# Fitting a minibinder to an ImmA/IrrE family metallo-endopeptidase

A phenylalanine on a loop, right beside a proline, is the landmark of this site on the ImmA/IrrE family metallo-endopeptidase from Limosilactobacillus reuteri. The neighbouring strands offer a second phenylalanine, a methionine and several basic residues.

Target sequence: MDNVINYLLNYATKHNIRYKLTEALPSSFPSCAFPKSRRVMINMKWRNPHELPFQIAHELGHVLNGDNGVRYYESFPTRSKTEYQANLTGIRLLLKFCADNDINVDNPISFAERFGIPEYLENAVAYEMKGISQ

Starting minibinder, 63 residues: SKKEIEAYAAALEIVSEAETLEEALELSEKAFRKIGLSDKTIESYLKDVKFRFLFVSGQEDNQ

Predicted complex (target, then binder):
Amino acid sequence: MDNVINYLLNYATKHNIRYKLTEALPSSFPSCAFPKSRRVMINMKWRNPHELPFQIAHELGHVLNGDNGVRYYESFPTRSKTEYQANLTGIRLLLKFCADNDINVDNPISFAERFGIPEYLENAVAYEMKGISQ
Amino acid sequence: SKKEIEAYAAALEIVSEAETLEEALELSEKAFRKIGLSDKTIESYLKDVKFRFLFVSGQEDNQ
Repeated sequence: MDNVINYLLNYATKHNIRYKLTEALPSSFPSCAFPKSRRVMINMKWRNPHELPFQIAHELGHVLNGDNGVRYYESFPTRSKTEYQANLTGIRLLLKFCADNDINVDNPISFAERFGIPEYLENAVAYEMKGISQ
Repeated sequence: SKKEIEAYAAALEIVSEAETLEEALELSEKAFRKIGLSDKTIESYLKDVKFRFLFVSGQEDNQ
């Protein structure tokens, strides 16, 4: 199990978020969140495995943000404010992982590549990096 | 496929709102038939609906 994935799942447990890791879904089915019940389901067979860290962080973001309705991950741009806020919460979780593990985060592009964050969010990563450890 | 993602999304909405497993399965089957999935695919997807409903309702590990 990847070190960052374990961190995120432990974070979920500490914050009363239940999770299920499944290998029974098709590789094209995205992970999803049920914020009302504080649960996330993670597709461990997702077709782009390098995206899993951010995909998990994003779904946890929906629960932490208290979003309405069921959510599932989309890797391309959206005009939804709710999806964008989940992206920001997910980025913050990954920055927290880095801080808690003494990982230097000085390049938004390499950070996004490392955790599977889509390119269109690189400016959001840069802004969030300026805000960490204040 | 597009039909498979549509079915997945519909089932997620149903699972999140259903009060009972029976309701979740009945509504999901109706949605899958409306989408045009085969009987074989519907049977397989209903197993996934049951799995997700038990997880969402907190009954997944009732031993």

Every structure and binding outcome here came from computation, and none was measured in an experiment.

The starting binder used helices 1 and 3. On helix 1, Y8 lay against target F29 and P30 and hydrogen-bonded to the P30 backbone, while L12 met target C32, F34, V70 and Y72. On helix 3, F55 lay across the target's strands. Each variant was made from the best design up to that point, called the working design, and was compared with it.

## The target's Y72 loop and strand surface

The first variant combined A9→I on helix 1 with F51→Y on helix 3. A9 had touched target Y72, and F51 had rested on target K20, T22 and M41. This variant was predicted to engage the target far more strongly than the start did, and it became the working design.

I9 kept the contact with target Y72, and Y51 hydrogen-bonded to target K20 while still lying against it. Binder Y8 also picked up target L25 and M41, although L12 lost target F34, V70 and Y72. Isoleucine offers more nonpolar surface to a ring, and the tyrosine hydroxyl gives a lysine a polar partner, so either edit could have supplied the gain.

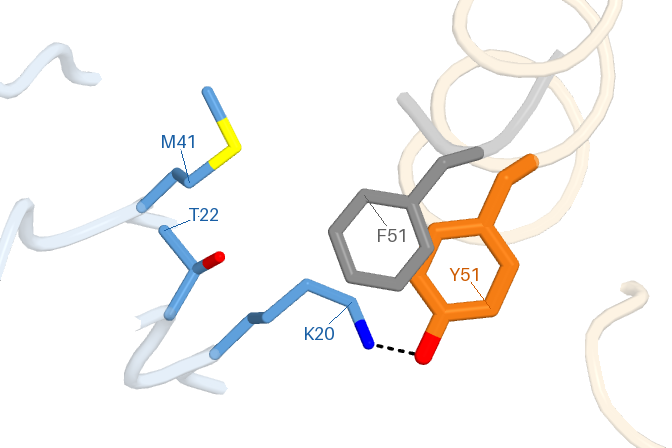
F51→Y beside target K20, T22 and M41, with the old side chain in gray, the new one in orange and target residues in blue. In every panel, a dashed line is a polar contact in that particular model; only those that persist from model to model count as bonds in the text.

Next came E4→Y on helix 1 with V56→F on helix 3. E4 had leaned on target F29, and V56 on target F34. The computed verdict was strongly destabilizing for binding, and both edits were dropped. The binder could not be placed reliably, which left no new contacts to read. A phenyl ring may have been too bulky for the valine's space, though the tyrosine could also have contributed.

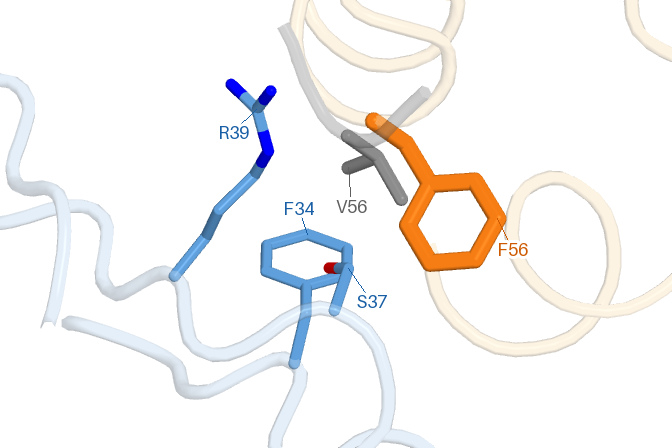
V56→F with target F34, S37 and R39.

Another variant paired E13→N on helix 1 with Y51→R. E13 had touched target V70, and Y51 had made the hydrogen bond to target K20. As far as predicted binding went, the pair was about neutral, and the working design stayed as it was. N13 still reached target V70, while R51 put a positive charge near target K20. That looked unfavourable, and the contacts did not explain why it carried no clear cost.

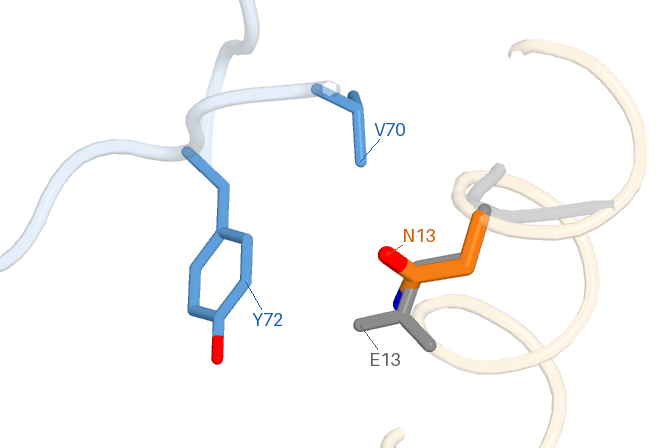
E13→N with target V70 and Y72.

V56→I was then tried with E60→Y, in the loop after helix 3. V56 had sat against target F34, whereas E60 had only grazed target K20. After these edits the predicted affinity was lower, so neither was kept. Both new residues made much the same contacts as the old ones, and binder L12 regained target F34. Possibly the isoleucine fitted less well, or removing the glutamate cost some attraction to the target's basic residues.

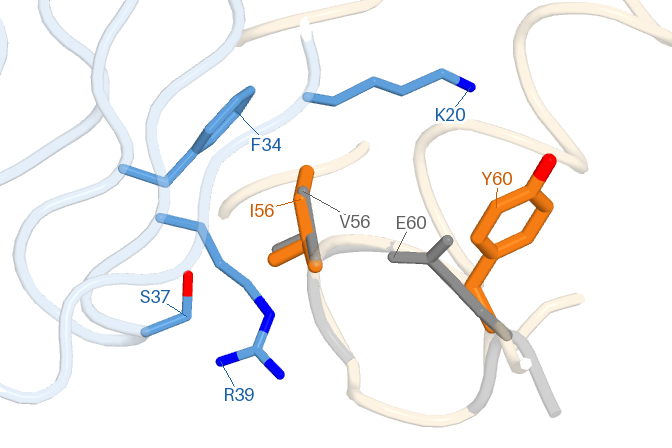
V56→I and E60→Y with target K20, F34, S37 and R39.

## Around binder Y8, R52 and F55

Y8→W came together with I9→A, which restored the starting alanine. Y8 had touched target L25, F29, P30 and M41 and bonded to the P30 backbone, and I9 had touched target Y72. The modelled hold on the target was much looser, and the variant was set aside. No dependable bound arrangement emerged. Tryptophan is wider than tyrosine and lacks its hydroxyl, so it may have upset the backbone bond, while alanine may have given back part of the earlier gain.

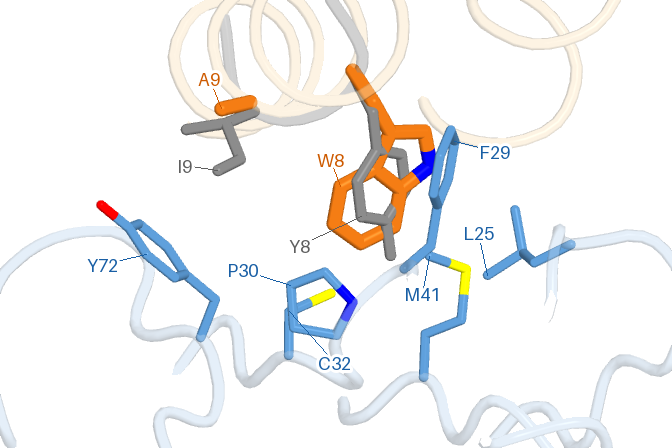
Y8→W and I9→A, laid onto the earlier design's pose, with target L25, F29, P30, C32, M41 and Y72.

The next variant carried L12→F and F55→L. In the working design L12 touched target C32, while F55 spanned target R18, Y19, K20, R39 and V40 and had a backbone hydrogen bond to R39. The predicted binding outlook was strongly negative, and neither edit was retained. With the binder's position uncertain, any reason is a guess: leucine may have covered too little of the strands, or a ring at position 12 may have crowded the interface.

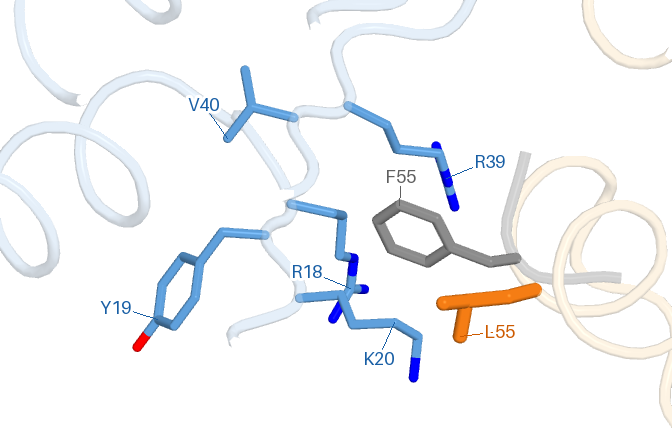
F55→L, laid onto the earlier design's pose, with target R18, Y19, K20, R39 and V40.

Y8→E was combined with R52→W on helix 3. Y8 had nestled among target L25, F29, P30 and M41, and R52 had also rested on that methionine. This variant was predicted to engage the target far less strongly than the working design did, and it was discarded. It gave no trustworthy complex. Glutamate would put a charge on a largely nonpolar patch, which is usually costly, but the bulky tryptophan could have done harm as well.

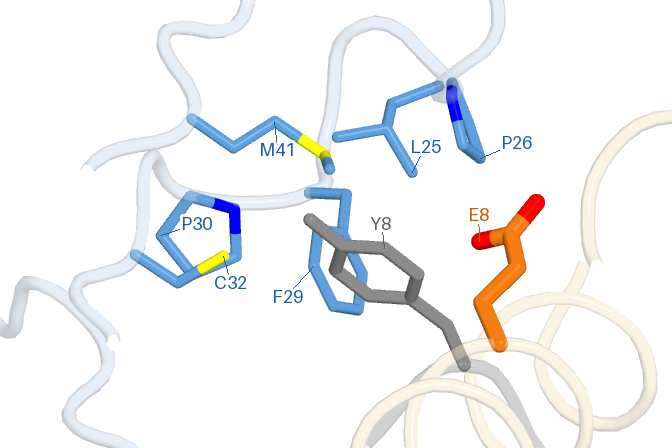
Y8→E with target L25, P26, F29, P30, C32 and M41.

I9→K and R52→H replaced residues that had touched target Y72 and M41, respectively. The computed verdict was destabilizing for binding, so the working design was unchanged.

The binder shifted on the target. K9 met target F29 and Y72, with a backbone hydrogen bond to Y72, and H52 met target A24, L25 and M41 and bonded to the A24 backbone. Binder E4 and Y8 gained target P26, but E4 left target F29, and Y8 lost both its packing and its hydrogen bond at target P30. The new bonds apparently did not repay what the shift gave up.

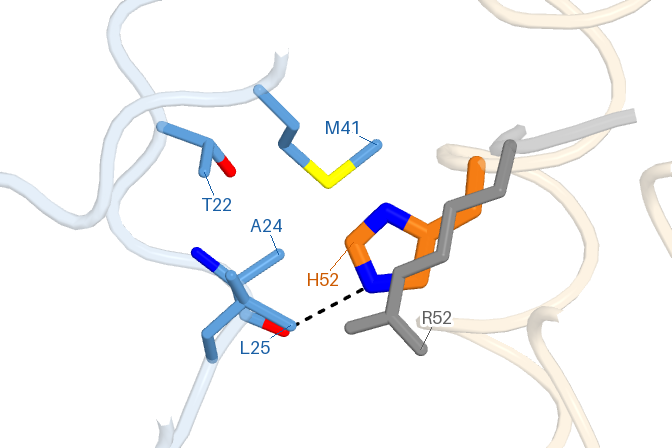
R52→H with target T22, A24, L25 and M41.

## The far end of helix 3 and target F34 and M41

E4→Y and V56→I were then put together, at positions that had touched target F29 and F34, respectively. For predicted binding the combination was detrimental, and it was not carried forward. Y4 and I56 kept those same partners, so the contacts offered no explanation. Both variants containing I56 had now lost ground, which suggested a preference for valine without isolating it.

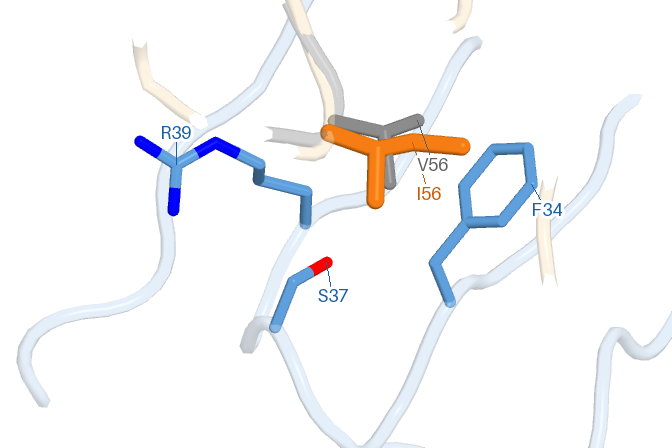
V56→I with target F34, S37 and R39.

R52→K was paired with E60→Q. R52 had lain against target M41, and E60 had brushed target K20. After the edits the affinity was computed to be lower, and both were dropped. K52 scarcely reached target M41 and Q60 had no lasting partner, although binder V15 gained target F34. Lysine preserves the charge, so arginine's length and flat end may have mattered for covering the methionine. Losing the negative charge at position 60 was another possible cause.

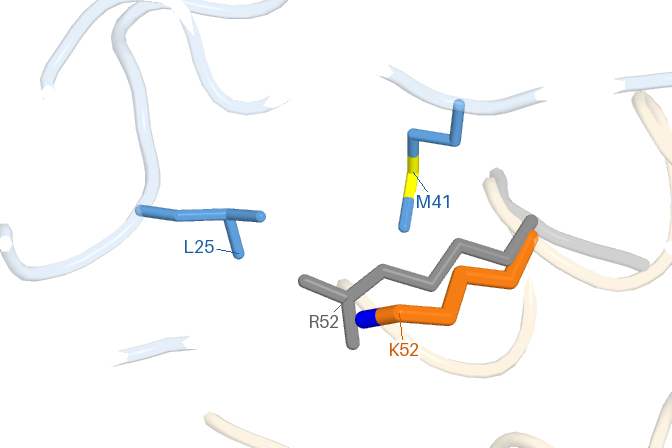
R52→K with target L25 and M41.

The following variant made E13→D and V56→L, where the old residues had met target V70 and F34, respectively. The binder's hold was predicted to be much looser, and the working design stood. No reliable placement was found. Aspartate has less reach than glutamate, and leucine extends farther than valine and branches differently. Every variant that enlarged V56 had fared worse, consistent with limited room beside target F34, though each carried a second edit.

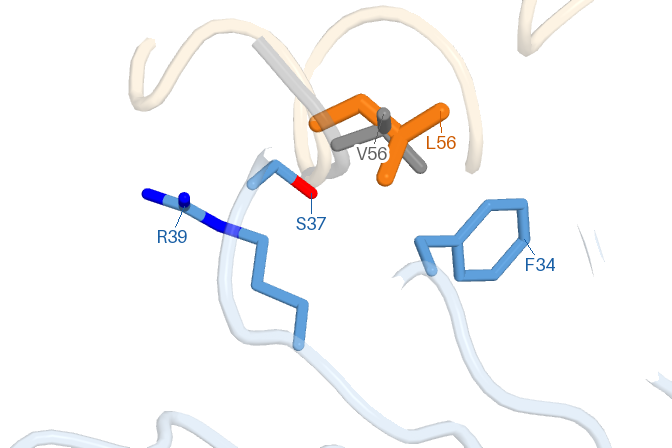
V56→L with target F34, S37 and R39.

E4→V was tested with F55→D. E4 had touched target F29, and F55 had covered target R18, Y19, K20, R39 and V40. The outlook for binding was computed to be strongly negative, and the variant was rejected. The bound position was again unresolved. Aspartate might seem a match for those basic residues, but arginine and lysine also have long nonpolar stems. Together with the leucine variant, this suggested that the patch favoured a broad ring.

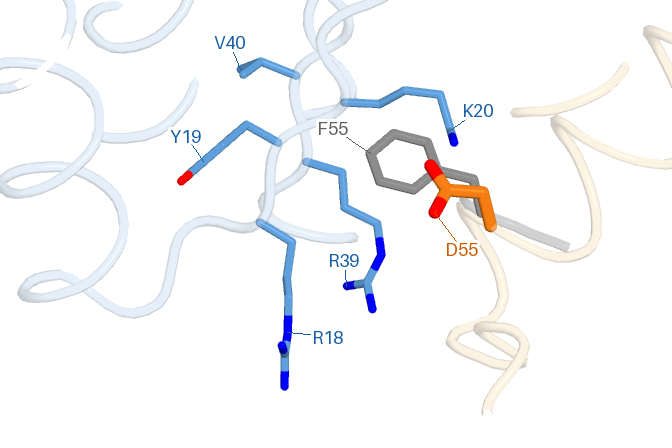
F55→D, laid onto the earlier design's pose, with target R18, Y19, K20, R39 and V40.

## The rim around target F29 and F34

V15→T on helix 1 and Y45→M on helix 3 changed two residues with no consistent target contact in the working design, although Y45 had touched target F29 at the start. The variant was predicted to engage the target more strongly, and it became the working design, with I9 and Y51 still in place.

T15 now rested on target F34 and M45 on target F29. Binder L12 and S16 gained target V70, and Y51 gained target M41 as Y8 lost it. Flexible methionine may have settled against the ring more easily than tyrosine, while threonine kept roughly valine's shape. The two contributions could not be separated.

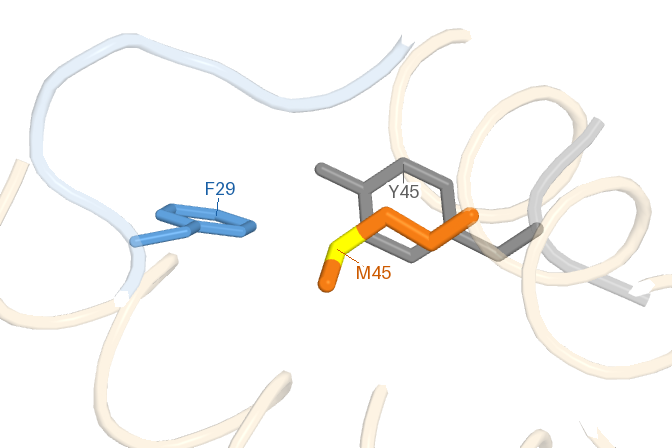
Y45→M with target F29.

On that background, I5→M on helix 1 was combined with D48→Y on helix 3. I5 had touched target F29, and D48 had only skimmed target L25. The modelled verdict was strongly destabilizing for binding, and neither edit was kept.

M5 stayed on target F29, and Y48 spread over target L25, P26 and F29. A few contacts appeared elsewhere, but binder Y8 lost its bond to the target P30 backbone, E13 lost target V70, and S16 lost target F34. Extra bulk near the loop may have disturbed the seating of helix 1.

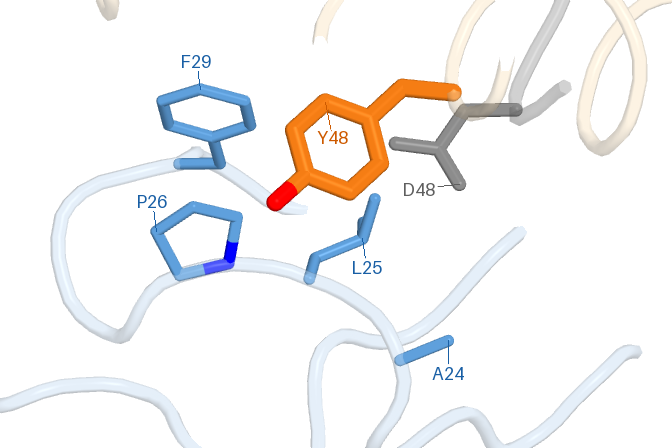
D48→Y with target A24, L25, P26 and F29.

D48→Y was also tried with S44→I, a turn earlier on helix 3. S44 had no regular target partner, and D48 had just its faint contact with target L25. As far as binding went, the pair was predicted to be highly detrimental, and it was dropped. I44 found no partner, while Y48 again covered target L25, P26 and F29. Binder Y51 gained target K20 and a hydrogen bond to target T22, but S16 lost target V70 and F55 lost target R18. The added packing may have come at the expense of the existing fit.

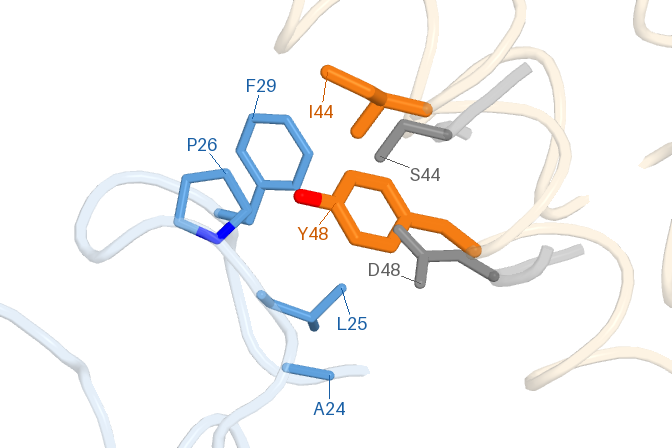
D48→Y and S44→I with target A24, L25, P26 and F29.

Another variant joined D48→Y to V49→T. D48 had been at the edge of target L25, and its neighbour V49 had made no stable contact with the target. After these edits the expected affinity was lower, and the working design was retained. Y48 made the same loop contacts, T49 stayed unengaged, and binder Y51 gained target K20 and T22. Those added contacts did not explain the decline. Since D48→Y had lost with each of three partners, either the added ring or the missing aspartate was a likely liability.

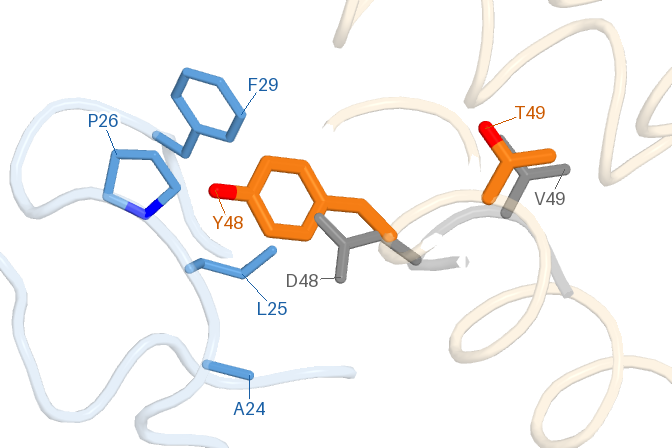
D48→Y and V49→T with target A24, L25, P26 and F29.

## Target M41 and the binder's tail

R52→V was paired with D61→K in the loop after helix 3. R52 by then touched both F34 and M41 of the target, while D61 had no persistent contact. The predicted hold was much looser, and the edits were not adopted.

V52 kept target M41 but not F34. Binder D48 gained target L25, and Y51 gained target K20 and a bond to target T22, while S16 lost target V70 and F55 lost target R18. Valine was probably too short to replace arginine and is less suited to a helix, though the charge reversal at position 61 may have contributed.

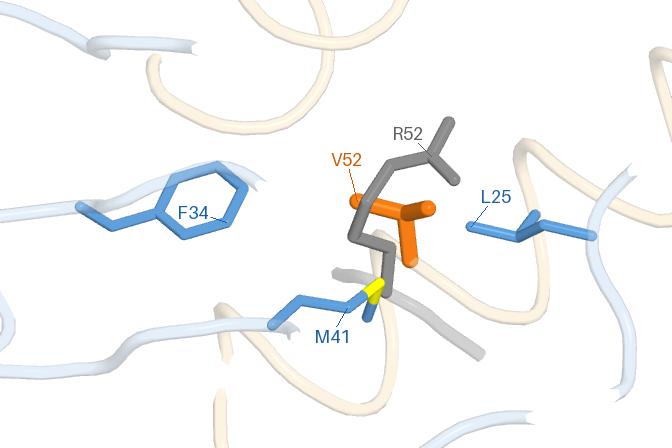
R52→V with target L25, F34 and M41.

## The interface as a whole

The best design overall carried A9→I, V15→T, Y45→M and F51→Y. It was predicted to bind far better than the start, with a confidently modelled interface.

Final sequence: SKKEIEAYIAALEITSEAETLEEALELSEKAFRKIGLSDKTIESMLKDVKYRFLFVSGQEDNQ

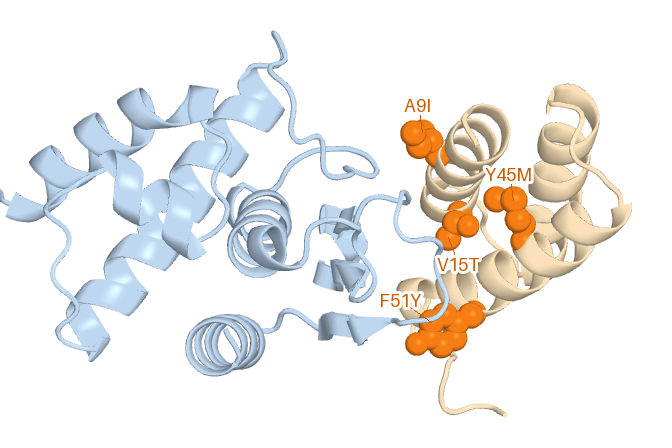
The whole final complex, with the target in pale blue, the binder in pale orange and the side chains that differ from the start as orange spheres.

Because edits always came in pairs, the preferences at single positions are inferences. The predictions favoured two aromatic anchors on the binder: Y8, packed into the target's F29 loop and bonded to the P30 backbone, and F55, spread across the strands. They also favoured a long arginine at 52 over target M41 and F34, and a compact valine at 56 beside that same ring.

Around this core, the favoured design placed I9 on target Y72, L12 on target C32, V70 and Y72, T15 on target F34, M45 on target F29 and Y51 on target M41. Its E60 formed a salt bridge with target K20.

The predictions argued against replacing either anchor, especially with an acidic residue, and against swapping R52, enlarging V56 or putting tyrosine at 48. They favoured moderately sized side chains that met the target's rings while leaving binder Y8 and F55 seated.